# Designing an antibody Fv against the YdaS antitoxin

Target, YdaS of the YdaST toxin-antitoxin system: MTLCDQLLKTADMFCAATGMSRARVSTIVLSGGLRIDHIEAGGDIRTKSFERAMQWFSDNWPDEASWPDGVARPAKALKLEAAE

Starting Fv, numbered sequentially along each chain: VH: QVQLVQSGAEVKKPGASVKVSCKASGYTSTNPEISWVRQAPGQGIEWMGWIFINTGITNYAQKVQGRVTMTTDRSTSTAYMDLRSLRSDDTAVYYCARLHTGDDGDEDNEEEKNVWGQGTTVTVSS VL: DVVMTQSPLSLPVTLGQPASISCRSSQSLADEFGITNLNWFQQRPGQSPRRLIYKISNRASGVPDRFSGSGSGTDFTLKISRVEAEDVGFYYCMQHLGEDFTFGGGTKVEIK

A model of the two together, with the target as the first chain:
Amino acid sequence: MTLCDQLLKTADMFCAATGMSRARVSTIVLSGGLRIDHIEAGGDIRTKSFERAMQWFSDNWPDEASWPDGVARPAKALKLEAAE
Amino acid sequence: QVQLVQSGAEVKKPGASVKVSCKASGYTSTNPEISWVRQAPGQGIEWMGWIFINTGITNYAQKVQGRVTMTTDRSTSTAYMDLRSLRSDDTAVYYCARLHTGDDGDEDNEEEKNVWGQGTTVTVSS
Amino acid sequence: DVVMTQSPLSLPVTLGQPASISCRSSQSLADEFGITNLNWFQQRPGQSPRRLIYKISNRASGVPDRFSGSGSGTDFTLKISRVEAEDVGFYYCMQHLGEDFTFGGGTKVEIK
Repeated sequence: MTLCDQLLKTADMFCAATGMSRARVSTIVLSGGLRIDHIEAGGDIRTKSFERAMQWFSDNWPDEASWPDGVARPAKALKLEAAE
Repeated sequence: QVQLVQSGAEVKKPGASVKVSCKASGYTSTNPEISWVRQAPGQGIEWMGWIFINTGITNYAQKVQGRVTMTTDRSTSTAYMDLRSLRSDDTAVYYCARLHTGDDGDEDNEEEKNVWGQGTTVTVSS
Repeated sequence: DVVMTQSPLSLPVTLGQPASISCRSSQSLADEFGITNLNWFQQRPGQSPRRLIYKISNRASGVPDRFSGSGSGTDFTLKISRVEAEDVGFYYCMQHLGEDFTFGGGTKVEIK
């Protein structure tokens, strides 16, 4: 599975689980609402952009949803929690 | 018709906290995105963060990271903004709003994307 | 961090005359496909803001055609072809290139 295939599978499963649109997710993780569509159509992705996107998906993955099979999941980043 | 209705005005002392609510209704999106902004008297608009109501996924502006918590109640379609350790320069009108204007192919229509709450005045004084 | 700079800060205008407001960003707002999420908001006295323009030049629903937006890259302009009394208030540009939103400092339009 190519990096582009891994991104597409992960993004599609995320959108299905969260109800967020592909365009919105694309803007959040790739800084452009048409980036995921372009990658699906054969466009390229830089390795650092891929790593940043996959980190974001891992950090925000819904608890009730399974992570995509065959896609390596980055360990969740430590977040600074807001004080109670 | 899409509406964002906010809780009423608050007067607080420094060091206290405030929690502002924003009830969303009339939208067709399955997971609406709500932003919080504020406007100090005579000042411009400062974005504080956004939250997706049904998942609780958040992003906070760097300047308020650590003092703000945004939450939701999915059963009432209500977003909350909790600001702690209040200072006098937190005195402002706080708005919830639909700010994102993604591609025209998104599920939301233009009317859902041009909606602001009525504002909530928070006054922090000794 | 994207910085949005508006000018002028205050714009006294004569009724029926044109007005022009500038917004400049610290970096290009166009994505690699040329899409630019640059918005303009109007805030009338005592009211919540409302969106006037999205994606540089598209008028939001119900916005009169005397309002127009233009620009590219880092330089953007809101124009009012003939100022009416109801146009008094504050105007803000806003961008969302990534996950954050950034507003300009605002421009006060007032009748002189």

All structures and changes in binding here are computed, not measured.

## 1. Light-chain E99A

Problem: What does E99A, in CDR-L3, do to the starting design?

Solution: It gives a better predicted binder and becomes the baseline. Both side chains rest against target I28, so alanine probably helps by keeping that contact without placing a charge beside a hydrophobic residue.

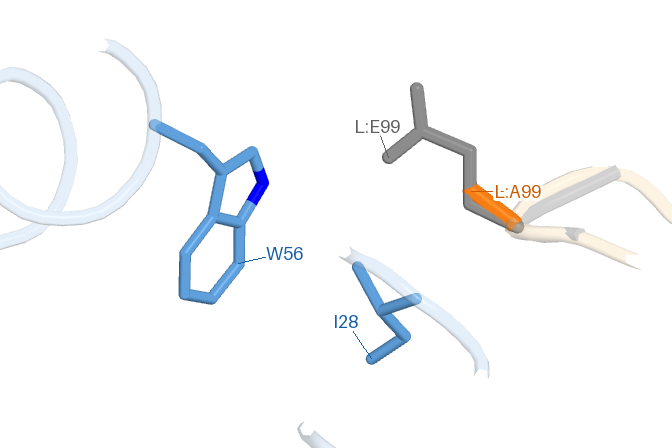
Light-chain E99A with target I28 and W56; in close-ups the old side chain is gray, the new one orange and target residues blue. Dashes in these pictures mark polar contacts in a single prediction; only those that persist from model to model count as bonds in the text.

## 2. Heavy-chain N31G

Problem: How does N31G fare in CDR-H1?

Solution: The mutant is a far poorer predicted binder. Asparagine hydrogen-bonds to the backbone of target T18, whereas glycine makes no lasting contact. That bond appears to be an important anchor.

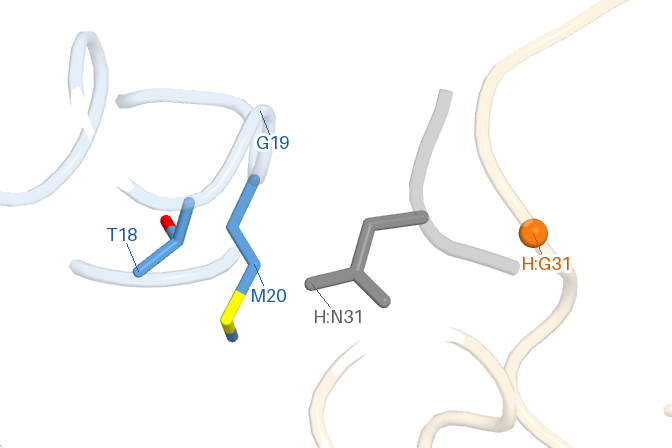
Heavy-chain N31G with target T18, G19 and M20.

## 3. Light-chain A99L

Problem: What follows from A99L in CDR-L3?

Solution: Predicted binding is poorer. Leucine still meets target I28, and heavy-chain I57 gains contact with target W56. The contacts show no defect, but the site may favor a small side chain.

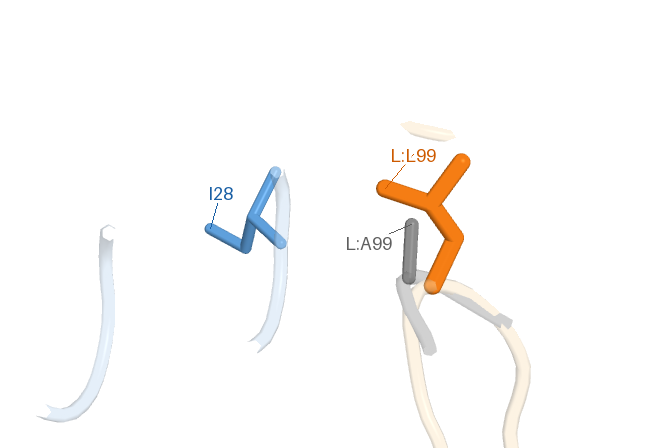
Light-chain A99L with target I28.

## 4. Heavy-chain L99M

Problem: What is the effect of L99M in CDR-H3?

Solution: Predicted binding is about the same, so the baseline stays. Neither hydrophobic side chain steadily touches the target. Heavy-chain I57 again reaches target W56, without evident benefit.

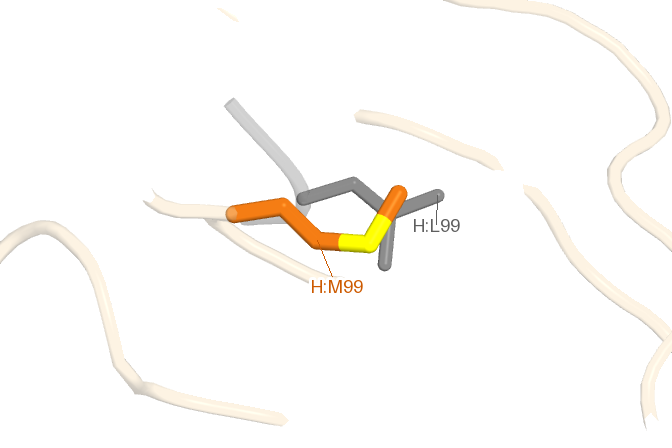
Heavy-chain L99M, with no target residue near enough to draw.

## 5. Heavy-chain F52V

Problem: How does F52V, in CDR-H2, compare with the baseline?

Solution: It makes a much poorer predicted binder. Phenylalanine spans target M20 and I28, while valine reaches only M20. The ring's length and broad face seem necessary to cover this hydrophobic patch.

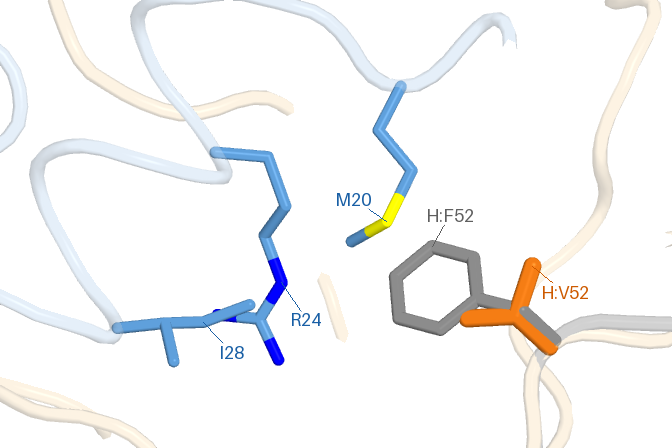
Heavy-chain F52V with target M20, R24 and I28.

## 6. Heavy-chain T55S

Problem: What does T55S do in CDR-H2?

Solution: The result is a poorer predicted binder. Serine stays against target T18, and heavy-chain I57 picks up target W56. Threonine's extra methyl group probably makes the fit at T18 snugger.

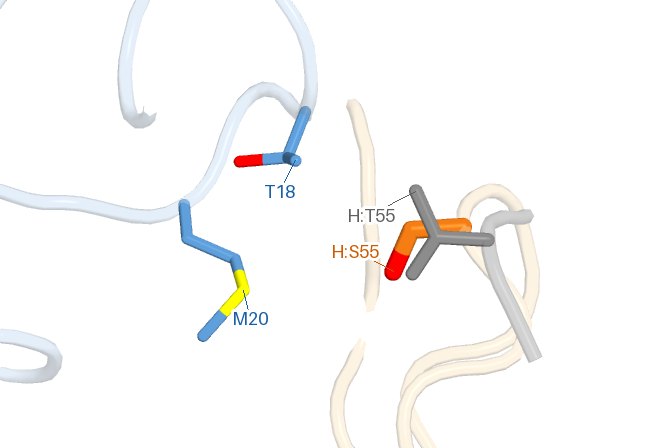
Heavy-chain T55S with target T18 and M20.

## 7. Heavy-chain D103W

Problem: What happens with D103W in CDR-H3?

Solution: This mutant is a poorer predicted binder. Aspartate lies against target A23 and T27 and hydrogen-bonds to T27; tryptophan holds no stable contact. A compact polar group seems to suit this helix better than a bulky ring.

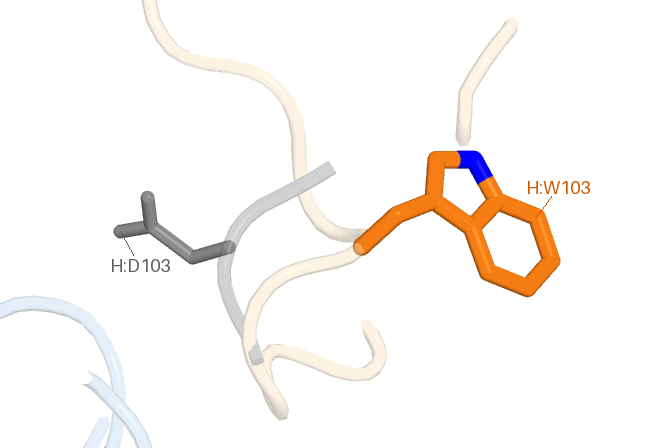
Heavy-chain D103W, with the old binder laid onto the new pose and no target residue near enough to draw.

## 8. Heavy-chain N31S

Problem: How does N31S fare in CDR-H1?

Solution: Predicted binding is far poorer. Serine loses the hydrogen bond to the target T18 backbone and only grazes G19 and M20. Taken with glycine, this suggests that the bond needs the reach of asparagine's amide.

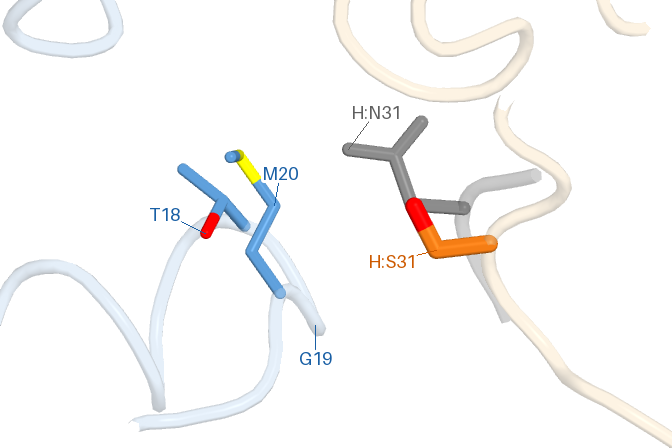
Heavy-chain N31S with target T18, G19 and M20.

## 9. Heavy-chain D106F

Problem: What comes of D106F in CDR-H3?

Solution: The mutant is about level with the baseline in predicted binding and is not kept. The hydrogen bond to target S21 disappears, and phenylalanine finds no steady partner. Heavy-chain D103 and D104 gain contacts with target R24 and A23, respectively, which may compensate.

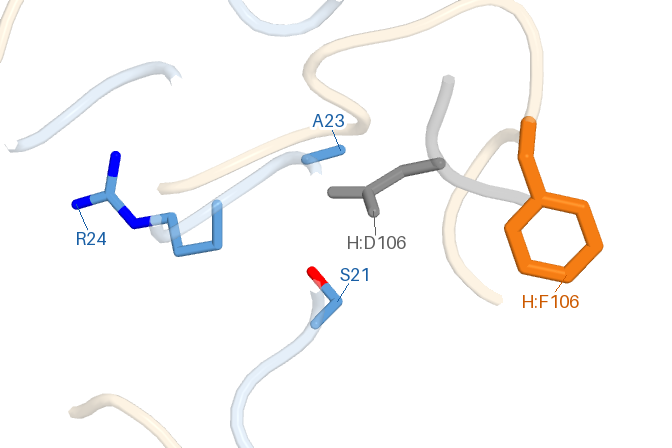
Heavy-chain D106F with target S21, A23 and R24.

## 10. Heavy-chain N114D

Problem: What does N114D do at the end of CDR-H3?

Solution: A better predicted binder results, and it becomes the baseline. Neither residue steadily contacts the target, so the effect looks indirect. Heavy-chain T101 and D103 now meet target R24 in place of H100, heavy-chain I57 gains target W56, and heavy-chain D106 loses its bond to target S21. The new charge may reposition the loop or complement the target's arginines.

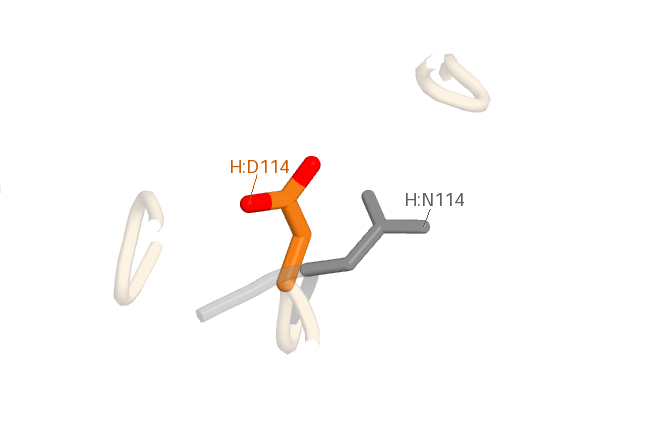
Heavy-chain N114D, with no target residue near enough to draw.

## 11. Light-chain A99E

Problem: What happens when A99E restores the original CDR-L3 residue?

Solution: Predicted binding is poorer, even though glutamate keeps contact with target I28 and adds a hydrogen bond to W56. That bond may not repay the cost of burying a charge. Alanine's advantage over both glutamate and leucine points to a small, uncharged residue.

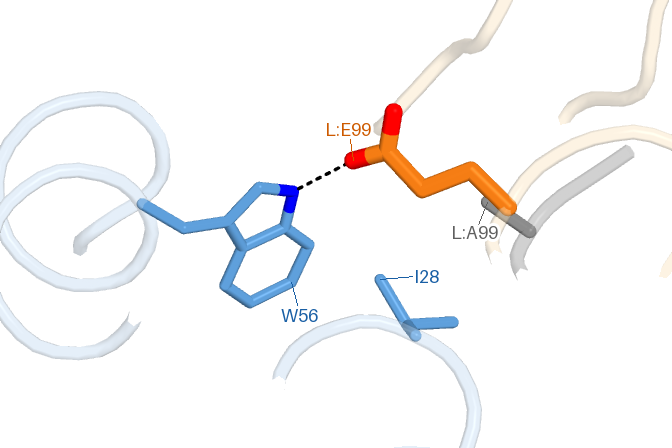
Light-chain A99E with target I28 and W56.

## 12. Heavy-chain F52G

Problem: How does F52G fare in CDR-H2?

Solution: It is a far poorer predicted binder. The complex cannot be modelled reliably, so its new contacts are unknown. As with valine, removing the ring that covers target M20 and I28 is the likely cause.

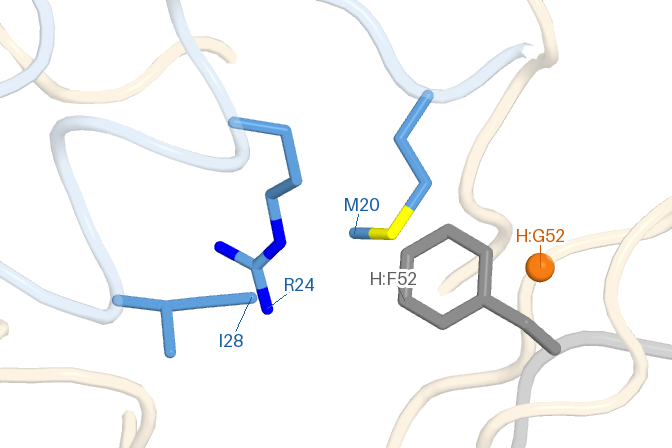
Heavy-chain F52G with target M20, R24 and I28.

## 13. Light-chain L97Y

Problem: What is the effect of L97Y in CDR-L3?

Solution: Predicted binding hardly changes, and leucine stays. Both residues sit against S31 in a target loop, so there appears to be room for the ring but little to gain from it.

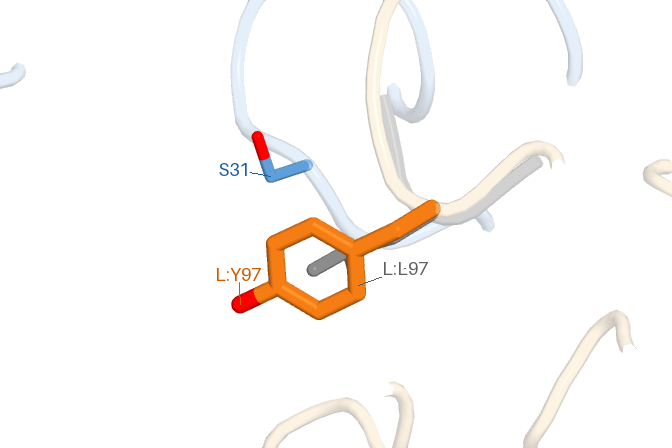
Light-chain L97Y with target S31.

## 14. Heavy-chain D104F

Problem: How does D104F, in CDR-H3, compare with the baseline?

Solution: The change yields a poorer predicted binder. Aspartate brushes target A23 and L34, phenylalanine only A23, and neighboring heavy-chain D103 loses target R24. With so little direct contact, the cost may come from a shifted loop or the lost negative charge.

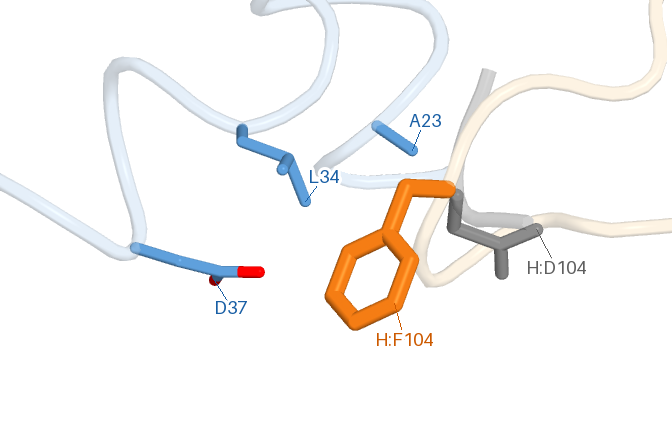
Heavy-chain D104F with target A23, L34 and D37.

## 15. Heavy-chain T101R

Problem: What follows from T101R in CDR-H3?

Solution: The mutant is a much poorer predicted binder. Like threonine, arginine touches target R24, but it brings a like charge close, and repulsion probably unsettles the interface. Heavy-chain F52 trades target I28 for R24, heavy-chain D103 loses R24, and light-chain L97 loses target S31.

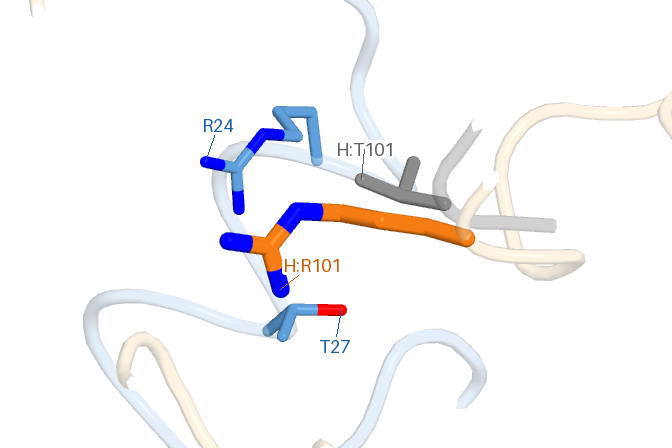
Heavy-chain T101R with target R24 and T27.

## 16. Light-chain E32N

Problem: What does E32N do in CDR-L1?

Solution: Predicted binding is poorer. Glutamate lies along target R35 and forms a salt bridge with it, while the shorter, neutral asparagine only skims it. Both charge and reach probably matter.

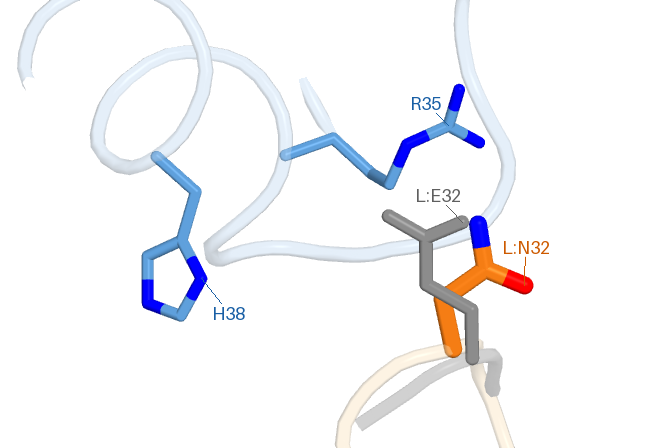
Light-chain E32N with target R35 and H38.

## The final design

The best design carries light-chain E99A and heavy-chain N114D. It is a far better predicted binder than the start, and its interface is modelled with confidence.

Final sequence: VH: QVQLVQSGAEVKKPGASVKVSCKASGYTSTNPEISWVRQAPGQGIEWMGWIFINTGITNYAQKVQGRVTMTTDRSTSTAYMDLRSLRSDDTAVYYCARLHTGDDGDEDNEEEKDVWGQGTTVTVSS VL: DVVMTQSPLSLPVTLGQPASISCRSSQSLADEFGITNLNWFQQRPGQSPRRLIYKISNRASGVPDRFSGSGSGTDFTLKISRVEAEDVGFYYCMQHLGADFTFGGGTKVEIK

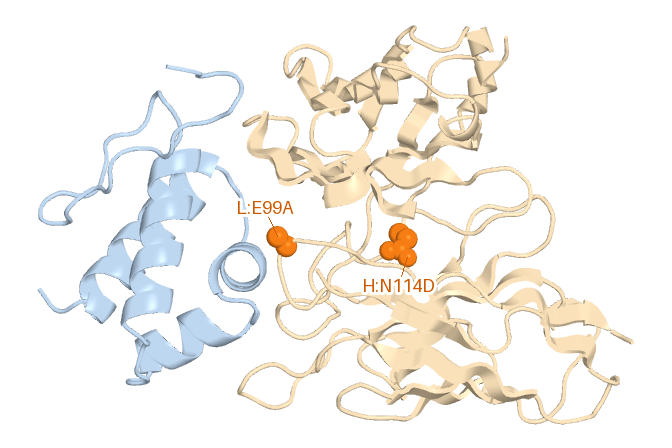
The final complex, with the target pale blue, the binder pale orange and side chains that differ from the start as orange spheres.

## What this target wants

The predictions favor a large ring at heavy-chain 52 across target M20 and I28, with a small, uncharged residue at light-chain 99 beside I28. Around target T18, they favor heavy-chain N31 for its backbone hydrogen bond and T55 for its fit.

At the target's arginines, they favor acidic partners: light-chain E32 for R35, and heavy-chain D103 against R24, with a hydrogen bond to T27. Heavy-chain D114 seems to help indirectly. Heavy-chain E33 forms a salt bridge with target R24, and heavy-chain W50 and I57 and light-chain F33 add hydrophobic contact, though none of these is varied here.

Heavy-chain 99 and 106 and light-chain 97 tolerate the changes tried. The predictions argue against positive charge beside target R24, bulky rings at heavy-chain 103 or 104, larger residues at light-chain 99, and shrinking heavy-chain 31, 52 or 55.